The starting design is a nanobody modelled against the tRNA(adenine(34)) deaminase from Stappiaceae. Every structure and outcome here is computed, with no binding measurements involved.

Target: MRALQHIDHHTFMSAALQEAEQAGFAGDLPIGAVVICDGEIVGRGRNRIRSRSDKLRHAEVEALETSRHVRASRHKDCVLYTTTEPCVMCLGTIIMADVRHVFFGLPDPARGGSDMMALVPYAADQIHTYEGGILARDSEQLWRRFEQRLP

Starting design: QVQLVESGGGSVQPGESLRLSCQASGRVLKIYFMAWYRQAPGKQRELVARINILGRINYGDSAWGRFTISRDNTRNTVYLQMTSLNVEDTAVYYCNGLIYSSSGYVTIAFYWGRGTQVTVSS

Structure prediction before any mutation:
């Protein structure tokens, strides 16, 4: 996608990292996400598993939920940024929300969606862009701070 | 950085065969899948075949049992054997892979080759 070749990864991943940092401050996992449509942030999300006592409260899900009204009213591809590779639940949610472009920070070979795409042709067919490593050191630093606060 | 390099394209007559190769270079940690896509003039890019880390193969509609994907894991290389070629197979053939790599910092991404032209004409 030629439009994605000029996208400002630093700006949008930095916004996802702000959400991740706030999740960490709240005692949740330091994971954040944003949804971008037409160069604008239209949804934000952060992990709230502990603060909401709900294991389904992943950053990606919240970002997709908060962007719903804009995504429903347009026909252009939207883009998701998340600070850690989406898990299988979140990749499925991304696919069902008709988001085909995913950028992330830290890879997660144990729980990430890459194995789903390797083994489920439907998933591989639906995702058009999947690229990690964006500001991954910043995401790693947030994880280190979170781990240092554990007993 | 990982690069996908295709080779083996060229011009042939209907009924002939070609074998395409694609090698992933760089510091590869894991290949989730490698695949061939093609794009004919004026058409959208379409899947030809995909082979995953377990060796399972998923063929696109255009392969019609005439094309076979295979791999050499020791060389991080995937092949497309094309037989009984016809004019409708004329396209740029692209290598694609979902690859876990380390080129400094570890990452996972889709990679695309630059493509190799296959032309079938009498």
């Amino acid at each position: 996608m030629r439009a994605l070749q000029h996208i400002d990864h630093h700006t949008f991943m930095s916004a996802a990292l702000q959400e991740a940092e706030q999740a960490g401050f709240a005692g949740d996992l330091p994971i954040g996400a944003v949804v971008i449509c037409d160069g604008e942030i239209v949804g934000r999300g952060r992990n709230r598993i502990r603060s909401r006592s709900d294991k389904l409260r992943h950053a990606e899900v919240e970002a997709l939920e908060t962007s719903r009204h804009v995504r429903a009213s347009r026909h252009k591809d939207c883009v998701l940024y998340t600070t850690t590779e989406p898990c299988v639940m979140c990749l499925g949610t991304i696919i069902m929300a008709d988001v085909r472009h995913v950028f992330f920070g830290l890879p997660d070979p144990a729980r990430g969606g890459s194995d789903m795409m390797a083994l489920v042709p439907y998933a591989a067919d639906q995702i058009h862009t999947y690229e990690g490593g964006i500001l991954a050191r910043d995401s790693e630093q947030l994880w280190r701070r979170f781990e240092q606060r554990l007993p | 950085q990982v690069q996908l390099v295709e080779s083996g394209g060229g011009s042939v007559q209907p009924g002939e065969s070609l074998r395409l190769s694609c090698q992933a270079s760089g510091r590869v940690l894991k290949i989730y899948f490698m695949a061939w896509y093609r794009q004919a003039p004026g058409k959208q890019r379409e899947l030809v075949a995909r082979i995953n880390i377990l060796g399972r193969i998923n063929y696109g509609d255009s392969a019609w049992g005439r094309f076979t994907i295979s791999r050499d894991n020791t060389r991080n290389t995937v092949y497309l054997q094309m037989t009984s070629l016809n004019v409708e197979d004329t396209a740029v053939y692209y290598c694609n892979g979902l690859i876990y790599s380390s080129s400094g910092y570890v990452t996972i991404a889709f990679y695309w080759g630059r493509g190799t032209q296959v032309t079938v004409s009498s």

Numbering runs sequentially along each chain, without an antibody scheme. The binder's CDR1 and CDR2 cover a helical stretch of the target from S114 to D125, with binder K30 and R50 forming salt bridges to target D115 and D125, respectively. CDR3 follows a target strand, where binder I108 and F110 make backbone hydrogen bonds to target G132 and Y130. Binder Y105 reaches another helix and hydrogen-bonds to target E140.

## Trial 1

Problem: True or false: the K30R variant is predicted to bind less tightly than the starting design.

Solution: False; predicted binding is roughly equal. In CDR1, lysine's salt bridge to target D115 gives way to an arginine that only grazes target D115 and P109, suggesting that the bridge contributes little. K30 stays.

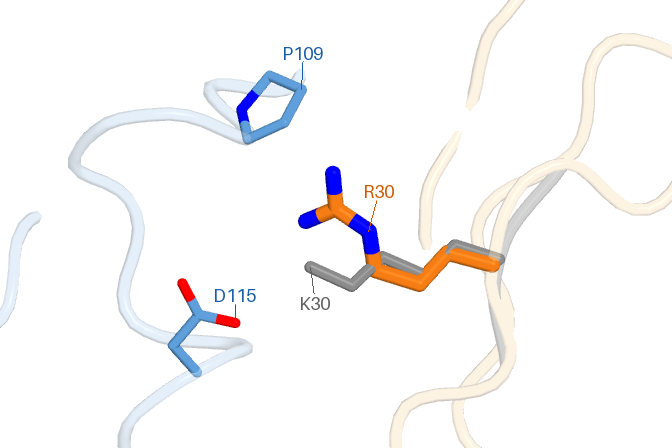
K30R beside target P109 and D115, with the old side chain gray, the new one orange and target residues blue. In every panel, a dashed line is a polar contact in that particular model; the description keeps to bonds found in a majority of the models.

## Trial 2

Problem: For V106P, indicate the direction of any change in predicted binding.

Solution: Upward: predicted binding improves. Both valine and proline merely brush target P107, but binder L98 gains contact with target Y130, and binder T107 with target G132. Proline restricts the backbone and may hold CDR3 in a suitable shape. V106P enters the working design.

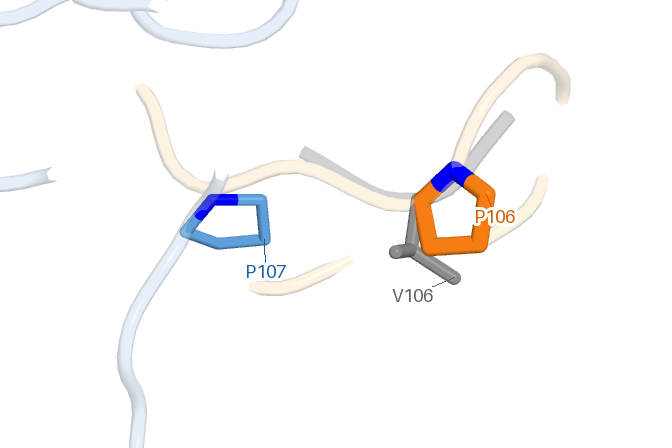
V106P near target P107.

## Trial 3

Problem: Is there reason to worry that G104P will wreck binding?

Solution: No, it seems to leave predicted binding alone. Neither residue at this CDR3 position makes lasting target contact, although neighboring Y105 loses touch with target L106. The loop apparently tolerates both flexibility and stiffness here. G104 stays.

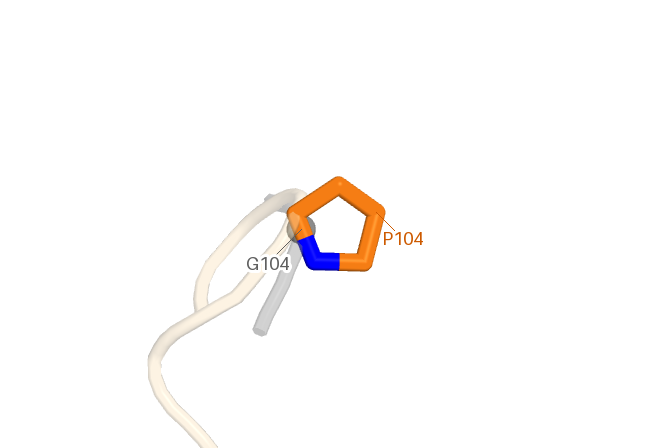
G104P, with no target residue near enough to draw.

## Trial 4

Problem: True or false: the Y105I, P106M and I108Q variant is predicted to bind less tightly than the working design.

Solution: True, far less tightly in the model. All three mutations lie in CDR3. I105 loses tyrosine's contacts with target L106, A136, R137 and E140 and only skims G133. M106, like proline, just brushes target P107. Q108 keeps the backbone bond and hydrogen-bonds to target E85, but gives up isoleucine's packing against target P107, S114 and Y130. Lost packing is a plausible cause, though no single mutation can be blamed. None is kept.

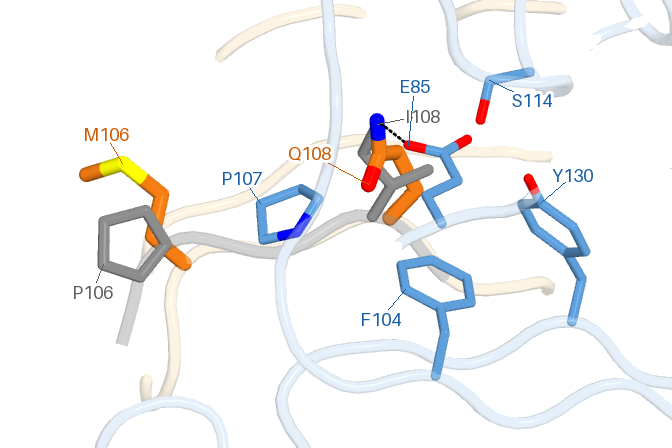
I108Q and P106M with target E85, F104, P107, S114 and Y130.

## Trial 5

Problem: Which way, if any, does predicted binding move with Y32F, F33N and Y105L?

Solution: Downward: predicted binding deteriorates sharply. In CDR1, F32 retains tyrosine's contacts with target S114, D115 and A118. Small, polar N33, however, only grazes target M117 and A118, where phenylalanine rested against M117 and A124. L105 still meets target A136 and R137 but loses L106 and the E140 hydrogen bond. Either lost ring could matter, and the set is dropped.

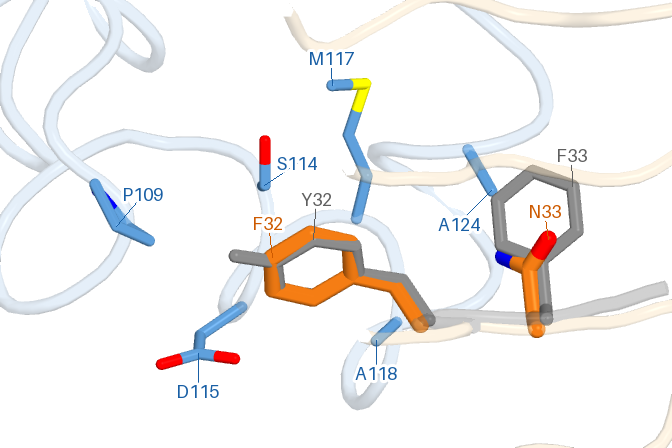
Y32F and F33N with target P109, S114, D115, M117, A118 and A124.

## Trial 6

Problem: Should we worry that Y32F, Y100P and Y105F will damage binding?

Solution: Yes, binding is predicted to worsen greatly. The model cannot place this variant reliably, so its contacts are unknown. The mutations remove the ring of CDR3's Y100, which lay against target P107 and P109, and the hydroxyls of Y32 and Y105, the latter a likely partner for target E140. Proline might also distort the loop. The working design stands.

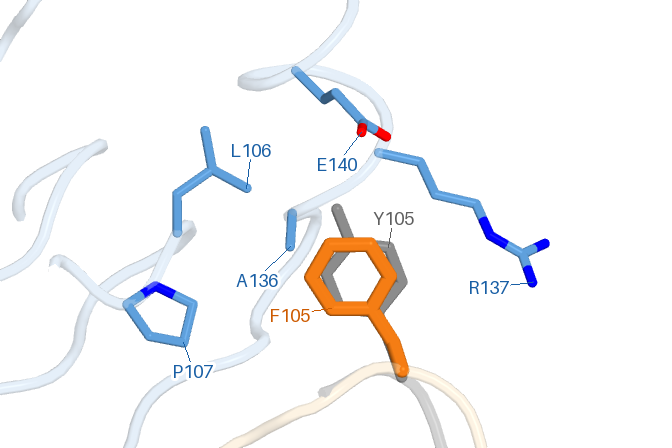
Y105F with target L106, P107, A136, R137 and E140.

## Trial 7

Problem: True or false: N58W is predicted to weaken binding.

Solution: False; the prediction is about the same. Asparagine and tryptophan both lean against target P121 from CDR2, and the larger ring finds no additional partner. N58 stays.

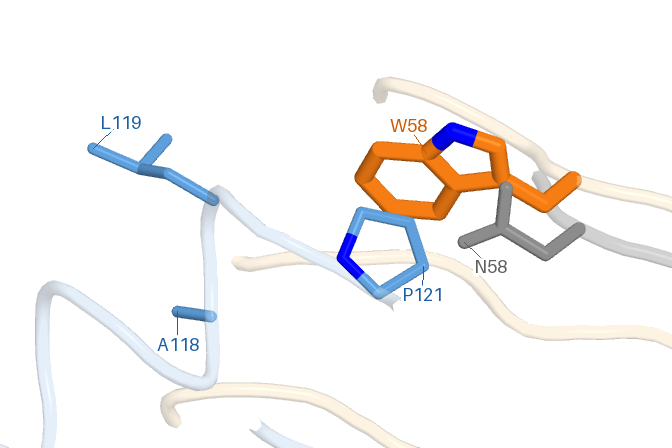
N58W with target A118, L119 and P121.

## Trial 8

Problem: For P106W, give the direction of any change in predicted binding.

Solution: Downward: predicted binding deteriorates. Tryptophan, like proline, hardly reaches target P107, and binder N52 even gains packing with target A118, so contacts do not explain the decline. It fits the idea that proline helps by shaping CDR3. P106 stays.

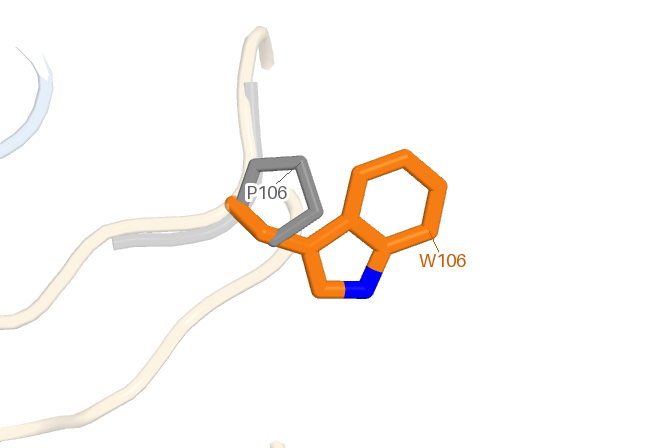
P106W, with no target residue close enough to show.

## Trial 9

Problem: Is there cause for concern about binding with Y32S, Y105H and F110W?

Solution: Yes, predicted binding is much worse, and no trustworthy bound arrangement emerges. Serine removes the ring lying over target S114, D115 and A118, while histidine shortens the reach toward target E140. Tryptophan may crowd the site where F110 meets target M117 and I127 through Y130. These possibilities cannot be separated, and all three mutations are discarded.

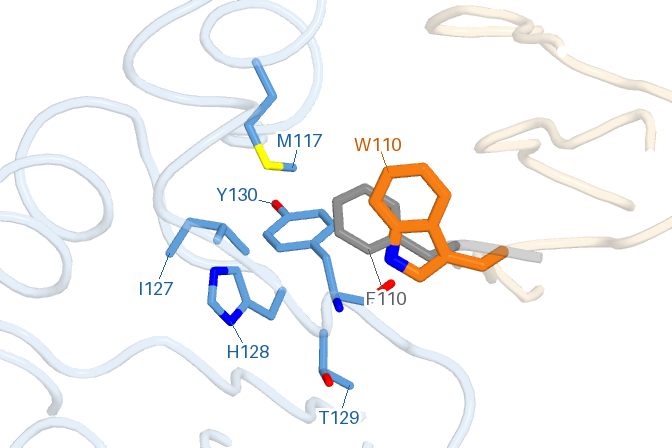
F110W with target M117, I127, H128, T129 and Y130.

## Trial 10

Problem: True or false: the I53F variant is predicted to bind less tightly than the working design.

Solution: False; it is predicted to bind more tightly. Isoleucine at this CDR2 position has no persistent target contact, whereas phenylalanine settles against target A118 and L119. Binder F33 and N52 also gain packing with target A118. The longer ring probably covers nonpolar helix surface that isoleucine misses. I53F joins the working design.

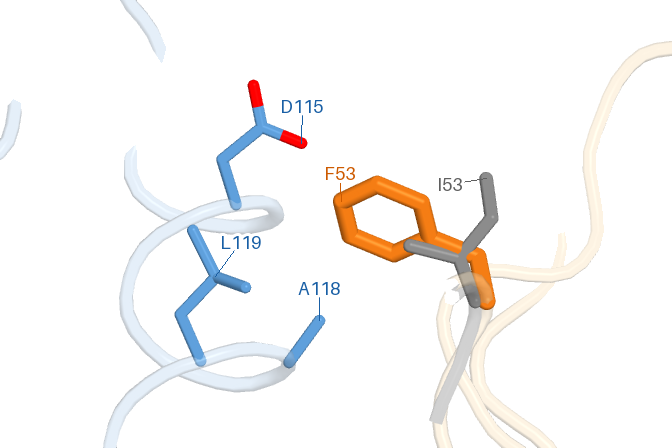
I53F with target D115, A118 and L119.

## Trial 11

Problem: With F53 and P106 in place, which way does K30R move predicted binding?

Solution: There is no clear change in predicted binding. This time arginine preserves the salt bridge to target D115, so the two positive side chains appear interchangeable. K30 is retained.

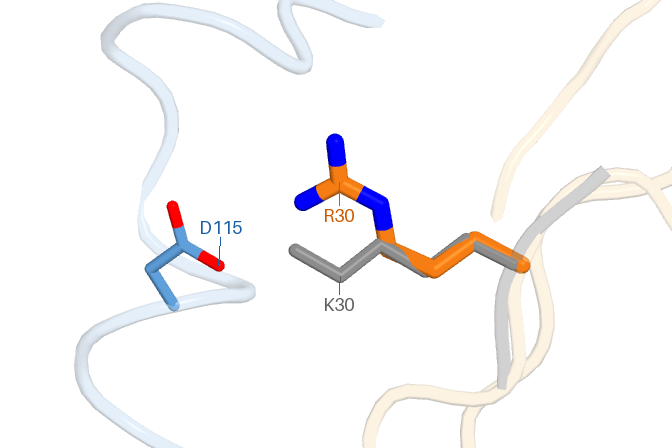
K30R beside target D115.

## Trial 12

Problem: Should we fear for binding with L54M, L98F and Y105W?

Solution: Yes, a large loss is predicted. M54 in CDR2 keeps contact with target L119, and F98 in CDR3 with target S114, M117 and Y130. W105 touches target A136, R137 and E140 but loses L106 and the hydrogen bond. Meanwhile, binder F33 loses target M117, and binder I108 loses target S114 and Y130. The bulkier rings may displace their neighbors, though neither is tested alone. The set is rejected.

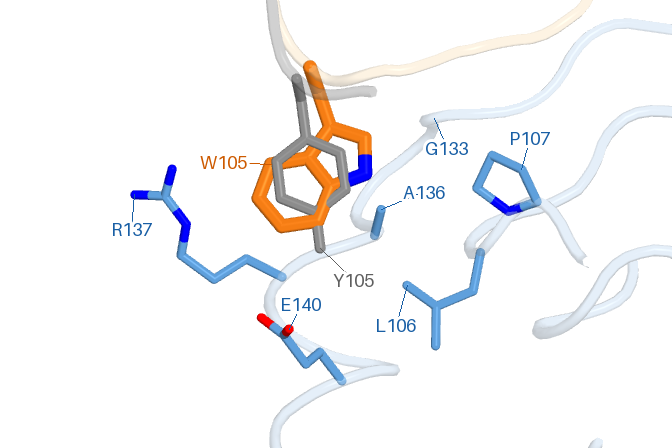
Y105W with target L106, P107, G133, A136, R137 and E140.

## Trial 13

Problem: True or false: G104P is predicted to weaken binding now that the working design carries F53.

Solution: False; predicted binding is roughly unchanged. Position 104 again stays clear of the target. Binder Y105 loses packing with target L106, and binder T107 with target G132, at no evident cost. G104 remains.

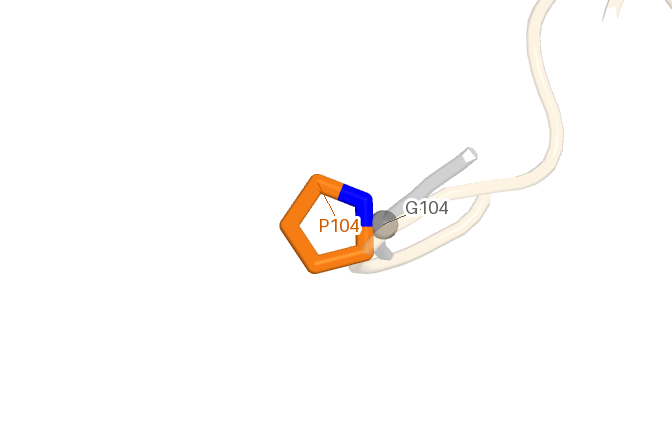
G104P, with no target residue within drawing range.

## Trial 14

Problem: For F33G, Y105K and I108L, indicate the direction of any change in predicted binding.

Solution: Steeply downward in the prediction, with no dependable placement on the target. Glycine strips away the ring covering target M117, A118 and A124. Lysine replaces the ring beside target R137 with a like charge, and leucine alters the branching next to target P107, S114 and Y130. Any of these could contribute, and none is kept.

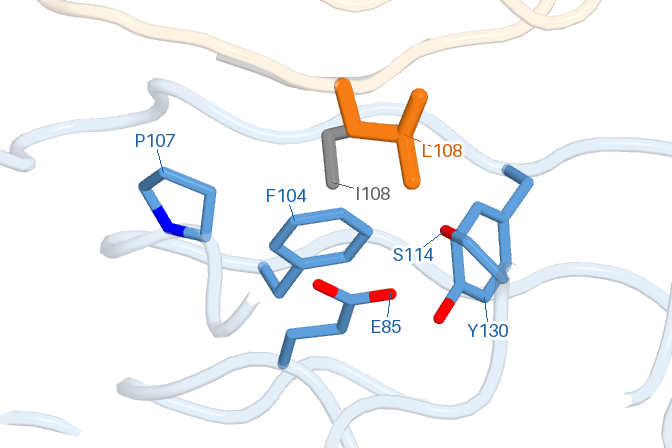
I108L, laid onto the earlier design's pose, with target E85, F104, P107, S114 and Y130.

## Trial 15

Problem: Should we worry that R50H, N58K and F110M will spoil binding?

Solution: No, they are predicted to enhance it. In CDR2, H50 trades arginine's salt bridge with target D125 for contact with P121, which K58 touches as asparagine did. M110 loses target M117 and T129 but keeps I127, H128 and Y130, including the backbone bond. Binder T107 gains packing with target G133, and framework residues Y37 and W112 now hydrogen-bond to target D125 and the H128 backbone, respectively. Slimmer side chains at 50 and 110 may let the framework approach, but the credit belongs to the set. All three are kept.

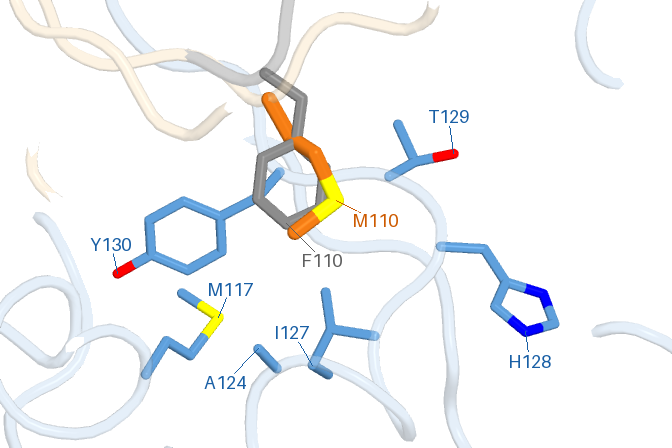
F110M with target M117, A124, I127, H128, T129 and Y130.

## What the target wants

The best design carries R50H, I53F, N58K, V106P and F110M, and is predicted to bind far better than the start.

Final design: QVQLVESGGGSVQPGESLRLSCQASGRVLKIYFMAWYRQAPGKQRELVAHINFLGRIKYGDSAWGRFTISRDNTRNTVYLQMTSLNVEDTAVYYCNGLIYSSSGYPTIAMYWGRGTQVTVSS

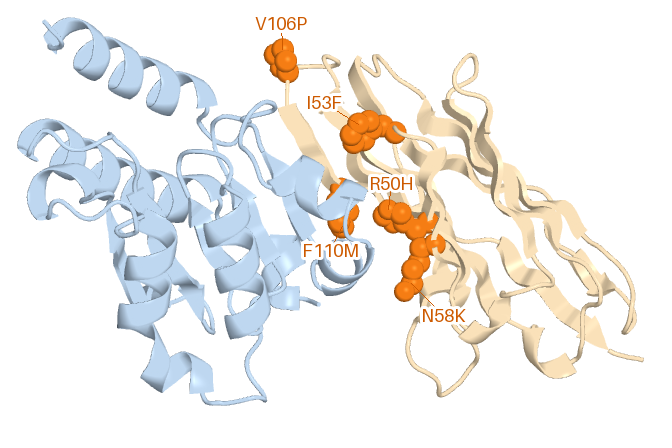
The final complex, with the target pale blue, the binder pale orange and side chains that differ from the start as orange spheres.

The predictions favor covering the target's S114 to A124 stretch with aromatic and nonpolar groups: binder Y32, F33, L98 and especially F53, whose benefit is shown in isolation. Along the target strand, they favor backbone pairing through nonpolar I108 and M110, with proline at binder 106 probably setting the loop's shape. Binder H50, K58 and M110 are favored together, accompanied by framework hydrogen bonds and no salt bridge to target D125.

Binder Y105 looks worth preserving for its ring and its hydrogen bond to target E140. Every variant replacing it is predicted to bind far worse, although each also carries other mutations. The same caveat applies to shrinking F33 or replacing I108. Tryptophan at binder 106 is disfavored on its own, while arginine at 30, tryptophan at 58 and proline at 104 offer no clear predicted gain.